# Fitting a nanobody to bleomycin resistance protein

How can a binder cover greasy side chains while satisfying the charges and backbone groups around them? This site on an actinomycete bleomycin resistance protein poses that problem, with leucines and aromatic rings lying among polar loops. The binder is a nanobody, numbered sequentially along its chain rather than by an antibody scheme.

Target sequence: MILGVDHVGLATAEPARAGEQLAALGMVRTDHGRADAYGVACEFWNLPGDRAGTAVELVSPTRAGSAVDGRLAGQGPGLYHLALAVDDLAGETARLRRSGFLALDAEPCRGARPGMSVAFLYLPEPAELLVELVHYAPPAPSR

Starting nanobody: QVQLQESGGGLVQPGGSLRLSCAASGTDLEKNLVGWYRQAPGKERELVASILKDIFTLYAESVEGRFTISRDNVKNTLYLQMNSLKPEDTAMYYCRDDTKRSWGQGTQVTVSS

Co-folded model of the target and the binder:
Amino acid sequence: MILGVDHVGLATAEPARAGEQLAALGMVRTDHGRADAYGVACEFWNLPGDRAGTAVELVSPTRAGSAVDGRLAGQGPGLYHLALAVDDLAGETARLRRSGFLALDAEPCRGARPGMSVAFLYLPEPAELLVELVHYAPPAPSR
Amino acid sequence: QVQLQESGGGLVQPGGSLRLSCAASGTDLEKNLVGWYRQAPGKERELVASILKDIFTLYAESVEGRFTISRDNVKNTLYLQMNSLKPEDTAMYYCRDDTKRSWGQGTQVTVSS
């Protein structure tokens, strides 16, 4: 089941400068990491009063041949993908594939946040939208 | 009808390079999810690299940093530049249009001293 919007992704080659713009909107960086399967670094920005809410994610290349290289070269920086939280990543991926969406991953990959697994889908015409399904494993028990 | 024809395979020493080509007709590689797969003897076919329009590119972990997928939209041709080849890269390589669910015939890559 889709549980809600997790984040909206922005592709950029200059995440530090883009982060200054998000800070000017009153946002703060609440998390960061790498999604190595896609060759990207990720920063998650939230409004201070909504740190657990929907984030804006800055996505930038960490290597040549990153998942976002073509987007940056062709269209430049900007809105890139919509991320939807799910309770069953494999089940929702299979369901949406049966609805005619294109699965872009051979299998789920580790996302940039702790316990985060992701899979990308493309919604073809008429939406033409890149969608990321995200699942968060429960945190490990305290020691 | 979709036709995909691979070329550029061959025998190469470890550390060498090859460039695979896939000429397509009856489909538009620019608009579709397209990629390269490989199958080593006794193994299942696996994704090597894929590309969707100018929005998304993915590589298998085993080839990251060594292989580059690209497309020439004028020639409607998909490429795989393979550098720093290793013996474990030995396989039959296939072009696929995942949107059209169509396969090429394959081209053999053999990496051996």

Every structure and outcome here is a model's prediction, not a laboratory measurement. Each step alters the working design, the best nanobody so far, and is judged against it.

## Step 1: L52T, I55L, Y59F

Q: What do these substitutions in the binder's CDR2 loop do?

A: The variant is expected to be a much weaker binder. Originally, Leu52 rests on target Leu104 and Tyr122, Ile55 on Tyr80 and Tyr122, and Tyr59 on Gly65. The variant cannot be placed reliably, so its contacts offer no explanation.

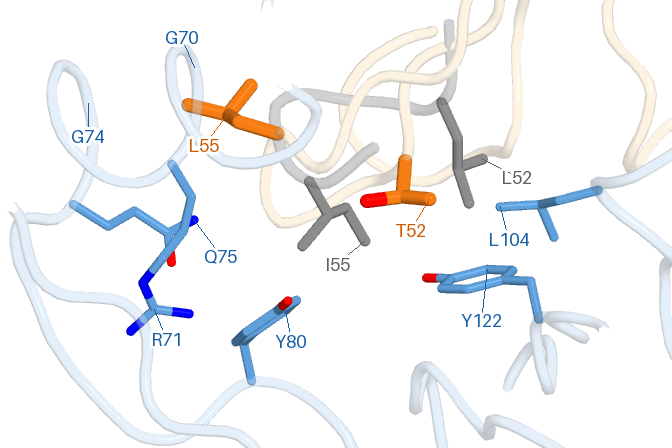
I55L and L52T near target Tyr80, Leu104 and Tyr122, with old side chains gray, new ones orange and target residues blue. Each close-up shows one of several predicted models, with close polar atoms joined by dashes; a bond that most other predictions lack is treated as absent in the text.

## Step 2: T57I

Q: What if CDR2's Thr57 becomes isoleucine?

A: A weaker binder is expected. Both residues form a backbone hydrogen bond with target Ala67, so the contacts leave the decline unexplained.

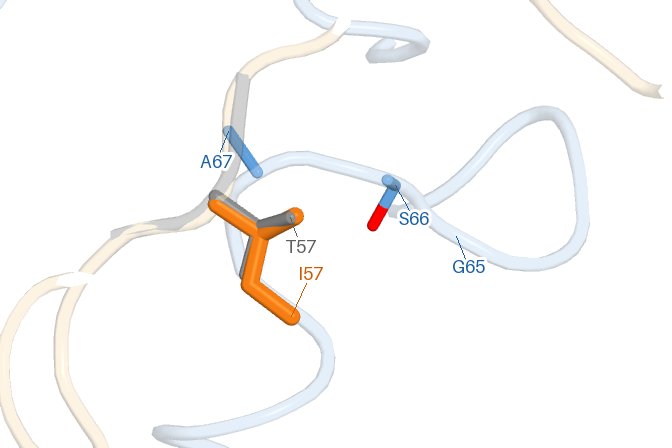
T57I beside target Gly65, Ser66 and Ala67.

## Step 3: L52F, T57I, L58M

Q: How does that isoleucine fare with two other substitutions?

A: This combination is expected to be a stronger binder and becomes the working design. Phe52 adds target Leu102 to the Leu104 and Tyr122 contacts, plausibly because its ring covers more nonpolar surface. Ile57 trades the Ala67 hydrogen bond for packing on Gly65 and Ser66, while Met58 reaches beyond Tyr38 to Asp105 and Cys109.

Binder Tyr59 gains hydrogen bonds to the backbone of target Ala37 and Gly65, and binder Lys53 loses its bonds to Tyr122 and Glu128. No single substitution can take the credit.

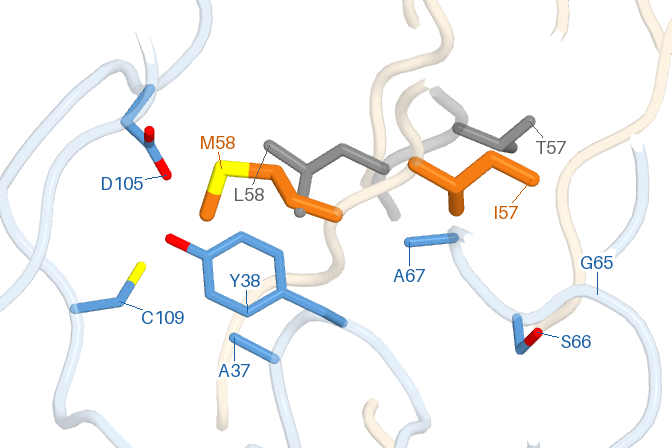
L58M and T57I with target Tyr38, Gly65, Ser66, Asp105 and Cys109.

## Step 4: M58N

Q: Does a polar amide suit position 58?

A: The variant is expected to be a stronger binder, so Asn58 is carried forward. It keeps target Tyr38, gives up Cys109 and hydrogen-bonds to Asp105, where methionine merely packed. Offering that carboxylate a donor probably explains the gain.

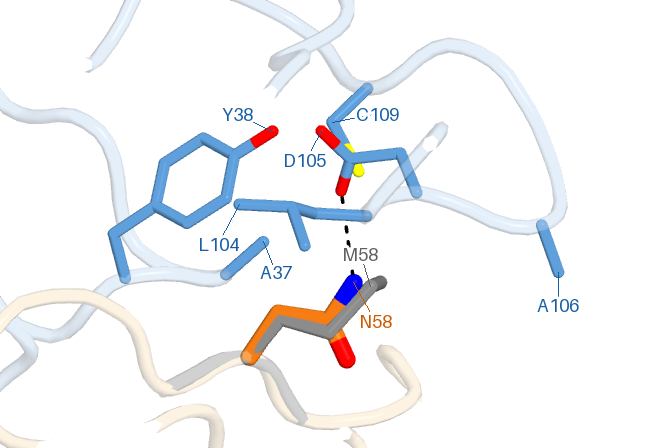
M58N among target Tyr38, Asp105 and Cys109.

## Step 5: F52I, I55V, Y59G

Q: What follows from shrinking three CDR2 side chains?

A: The expectation is a much weaker binder, with no dependable pose. Phe52 had covered target Leu102, Leu104 and Tyr122, Ile55 had met Tyr122 and Leu130, and Tyr59 had leaned on Arg63. Lost packing is a plausible cause.

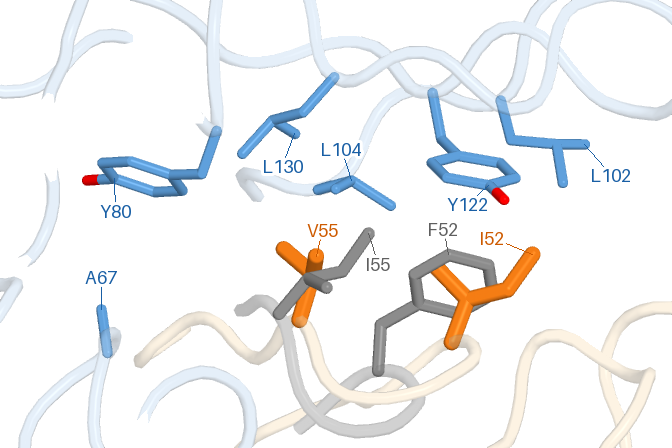
F52I and I55V near target Leu102, Leu104, Tyr122 and Leu130.

## Step 6: S50E, F52R, F56S

Q: How does a more polar CDR2 perform?

A: It is expected to make a far weaker binder, and no convincing complex emerges. Ser50 only grazed target Leu104, but Phe52 and Phe56 both packed there, with Phe56 also meeting Tyr38, Asp105 and Phe120. Charges and a small hydroxyl probably cover this largely greasy surface poorly.

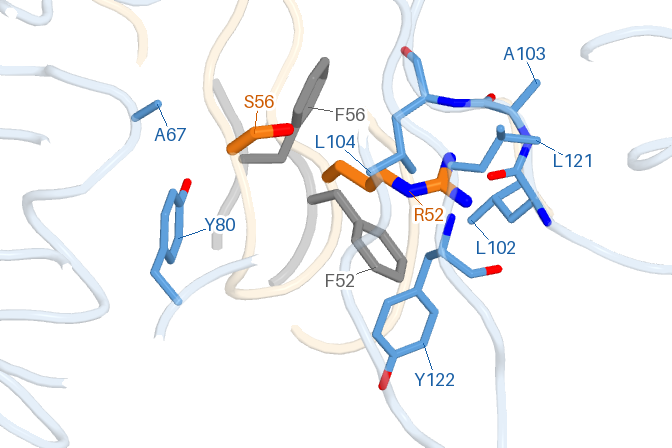
F52R and F56S, overlaid on the earlier design's pose, near target Leu102, Leu104 and Tyr122.

## Step 7: E30K, F56H, N58M

Q: What if a CDR1 charge reversal joins two CDR2 substitutions?

A: The result is expected to be a stronger binder, and all three enter the working design. His56 preserves phenylalanine's contacts with target Tyr38, Leu104 and Phe120 while hydrogen-bonding to Asp105. Met58 gives up asparagine's bond to Asp105 and regains Cys109. Position 30 has no lasting contact before or after.

Histidine may be taking over the donor role and freeing position 58 to pack, though this step cannot separate the contributions.

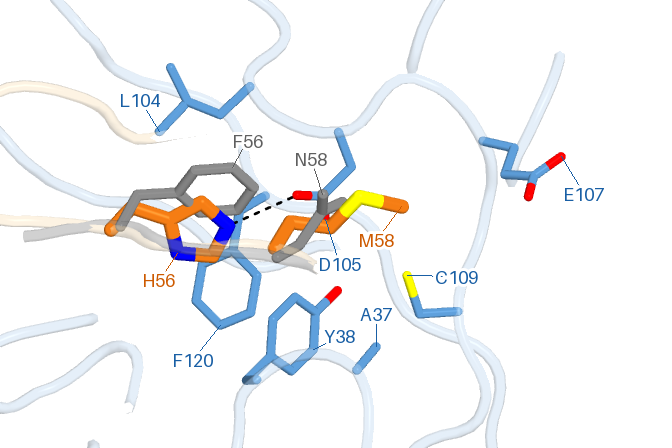
F56H and N58M around target Tyr38, Asp105, Cys109 and Phe120.

## Step 8: F52I, I55R, I57L

Q: What does an arginine between two aliphatic substitutions do?

A: A much weaker binder is expected, and its position on the target is uncertain. The Phe52 ring is gone, and a charge replaces Ile55, which packed on target Tyr122 and Leu130. Either could be costly. Ile57, also replaced, lay along Gly65 to Ala67.

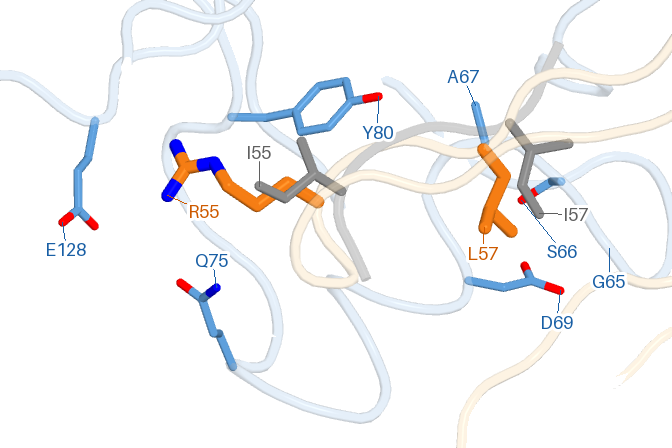
I57L and I55R near target Gly65, Ser66, Ala67 and Tyr80.

## Step 9: L33H

Q: What does histidine do at CDR1 position 33?

A: Predicted binding is about the same, and Leu33 stays. Leucine only brushes target Leu102 to Leu104, whereas histidine packs on Leu104 and hydrogen-bonds to its backbone. The new bond may only repay the cost of shedding water.

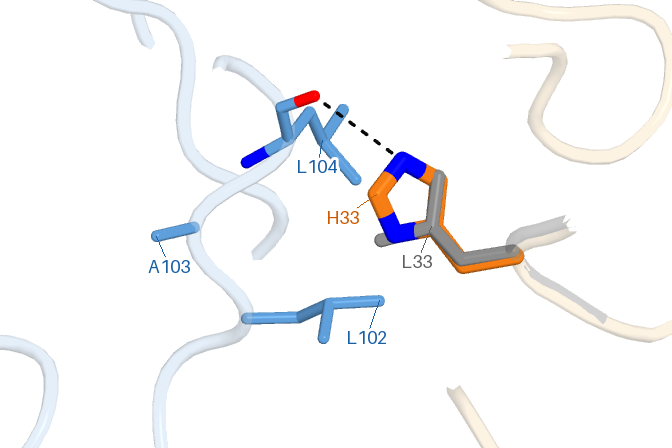
L33H beside target Leu102, Ala103 and Leu104.

## Step 10: F52L

Q: What happens when position 52 returns to leucine?

A: The variant is expected to be a far weaker binder, without a trustworthy pose. This lone substitution suggests that the working design depends on the ring spanning target Leu102, Leu104 and Tyr122. Leucine does support a pose in the starting nanobody, so the dependence seems to reflect the altered loop around it.

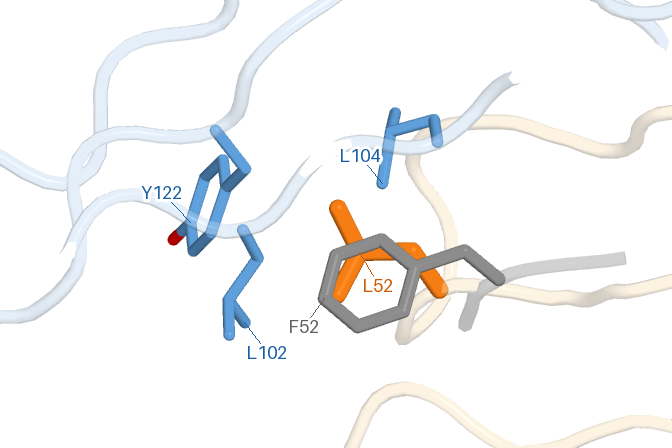
F52L with target Leu102, Leu104 and Tyr122.

## Step 11: I57L

Q: Does branching matter at position 57?

A: An about equally strong binder is expected, and Ile57 remains. Leucine lies along the same target Gly65, Ser66 and Ala67, although binder Tyr59 stops packing on Ala37. This stretch seems to accept either shape, making I57L an unlikely sole culprit in step 8.

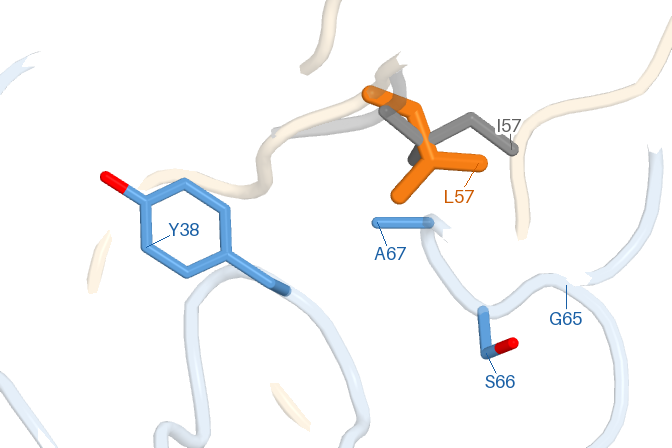
I57L along target Gly65, Ser66 and Ala67.

## Step 12: L33S, K53R, D54N

Q: How do these changes across CDR1 and CDR2 fare?

A: Together they are expected to give a much weaker binder. Ser33 loses leucine's light touch on the target. Arg53 forms a salt bridge with target Glu128, where lysine only skimmed Tyr122, and Asn54 keeps aspartate's contacts with Gly70 and Arg71. Elsewhere, binder Ile57, Met58 and Tyr59 each lose some packing, which may outweigh the salt bridge.

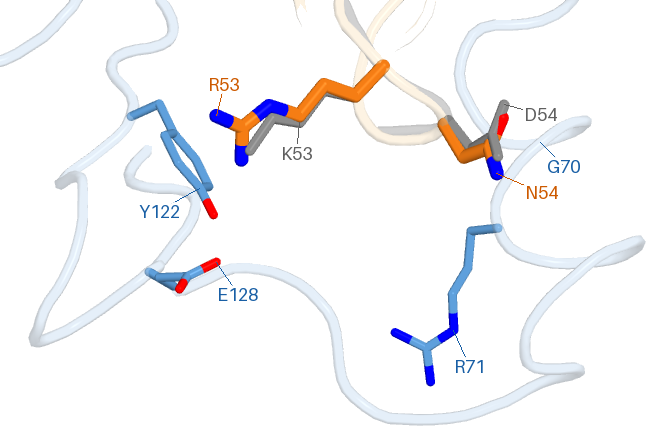
D54N and K53R near target Gly70, Arg71, Tyr122 and Glu128.

## Step 13: F52V, D54E, Y59S

Q: What about two smaller side chains and a longer acid?

A: This too is expected to be a far weaker binder, with no credible placement. Removing the Phe52 ring could suffice, given step 10. Tyr59's packing on target Ala37 and Arg63 is also at stake, so the effect of lengthening Asp54 beside Gly70 and Arg71 is unknown.

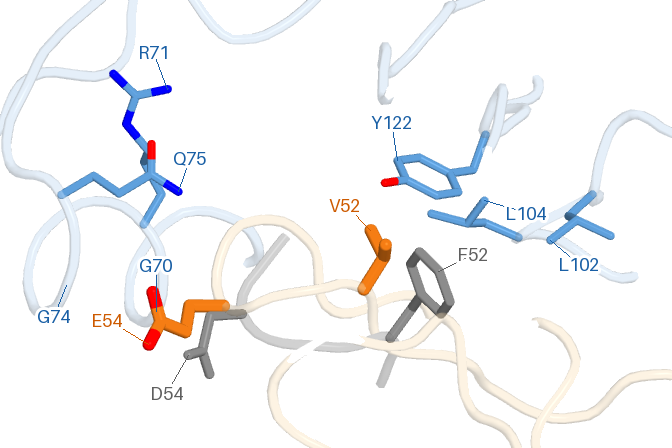
D54E and F52V near target Gly70, Arg71, Leu104 and Tyr122.

## Step 14: Y59W

Q: Does a larger ring suit position 59?

A: Tryptophan is expected to make a much weaker binder. It retains target Ala37 and Arg63 and adds Tyr38, but loses tyrosine's hydrogen bond to the Gly65 backbone. Binder Ile55 and Ile57 also slip off Leu130 and Gly65, respectively. The missing hydroxyl and extra bulk probably both matter.

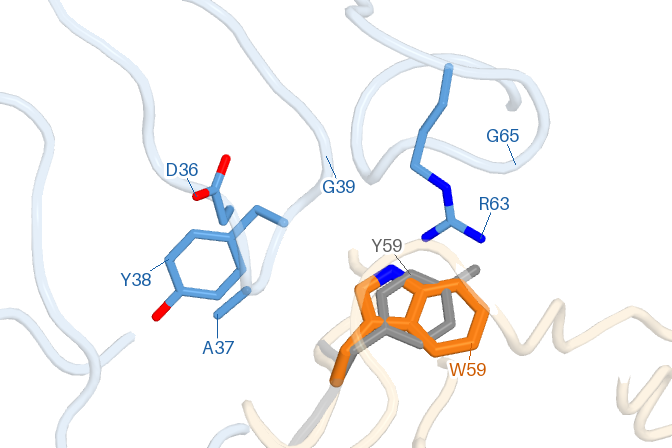
Y59W among target Ala37, Tyr38, Arg63 and Gly65.

## Step 15: H56L

Q: What does leucine do at position 56?

A: A far weaker binder is expected. Leucine still packs on target Tyr38, Leu104 and Phe120 but cannot hydrogen-bond to Asp105, and nearby binder residues lose some packing. With methionine at 58, neither position offers the carboxylate a donor, a likely reason for the drop.

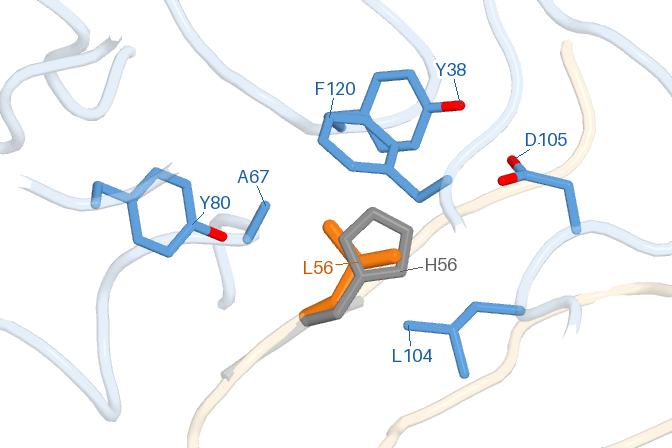
H56L with target Tyr38, Leu104, Asp105 and Phe120.

## Step 16: M58V

Q: How does a shorter side chain fare at position 58?

A: Expected binding is essentially unchanged, and Met58 is retained. Valine keeps target Tyr38 and Asp105 but misses Cys109, suggesting that the longer reach adds little.

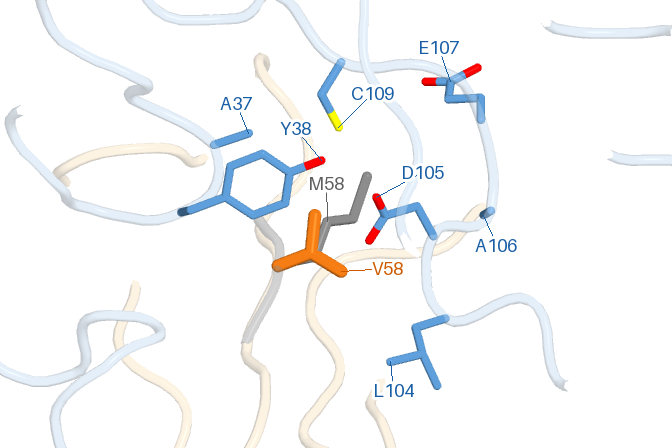
M58V near target Tyr38, Asp105 and Cys109.

## Step 17: H56F, I57T, M58K

Q: What if lysine at 58 accompanies the original Phe56 and Thr57?

A: The combination is expected to be a much weaker binder. Lys58 keeps methionine's contacts and forms a salt bridge with target Asp105. However, Phe56 lacks histidine's hydrogen bond to that residue, Thr57 only brushes the stretch isoleucine packed against, and binder Tyr59 loses its Gly65 bond. The salt bridge apparently cannot offset these losses.

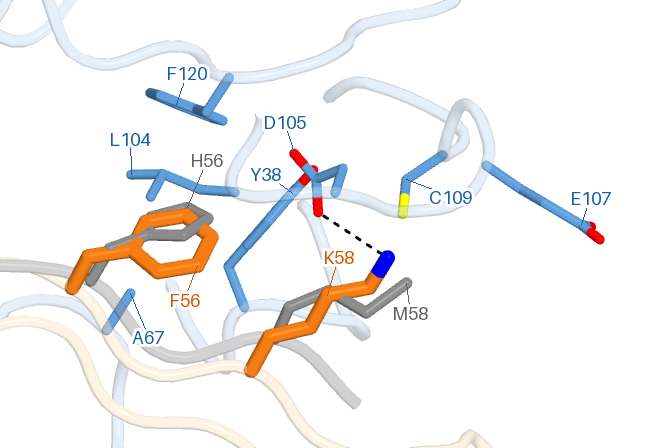
M58K and H56F around target Tyr38, Leu104, Asp105 and Phe120.

## The final design

The best design overall comes from step 7 and carries E30K, L52F, F56H, T57I and L58M. It is expected to be a much stronger binder than the starting nanobody, and its interface is modelled with confidence.

Final nanobody: QVQLQESGGGLVQPGGSLRLSCAASGTDLKKNLVGWYRQAPGKERELVASIFKDIHIMYAESVEGRFTISRDNVKNTLYLQMNSLKPEDTAMYYCRDDTKRSWGQGTQVTVSS

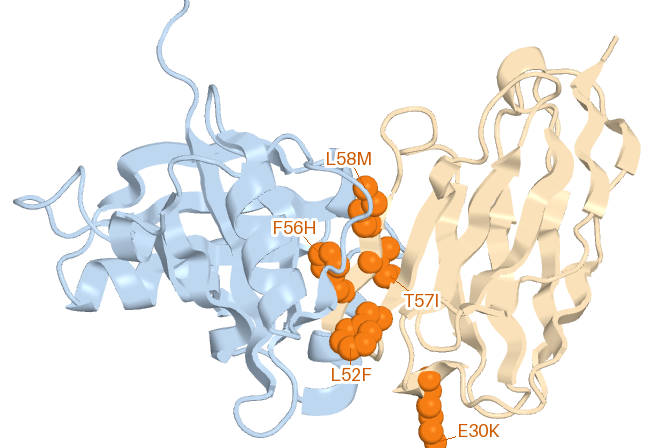
The final complex, with the target pale blue, the binder pale orange and side chains that differ from the start as orange spheres.

## What this target wants

The predictions favor an interface carried by CDR2. Binder position 52 needs a phenylalanine-like ring over target Leu102, Leu104 and Tyr122, with nonpolar Ile55 against Tyr122 and Leu130. Position 56 does best with histidine, which packs among Tyr38, Leu104 and Phe120 while hydrogen-bonding to Asp105. Position 59 favors tyrosine, apparently for its size and its bond to the Gly65 backbone.

There is more freedom at 57, where isoleucine or leucine serves, and at 58, where methionine or valine does. Binder Asp54 holds the target's Arg71 backbone, and the framework adds untested support, including a salt bridge from Glu61 to target Arg110.

The predictions argue against removing the ring at 52, enlarging the one at 59, leaving target Asp105 without a donor, or gaining salt bridges at the expense of the loop's packing.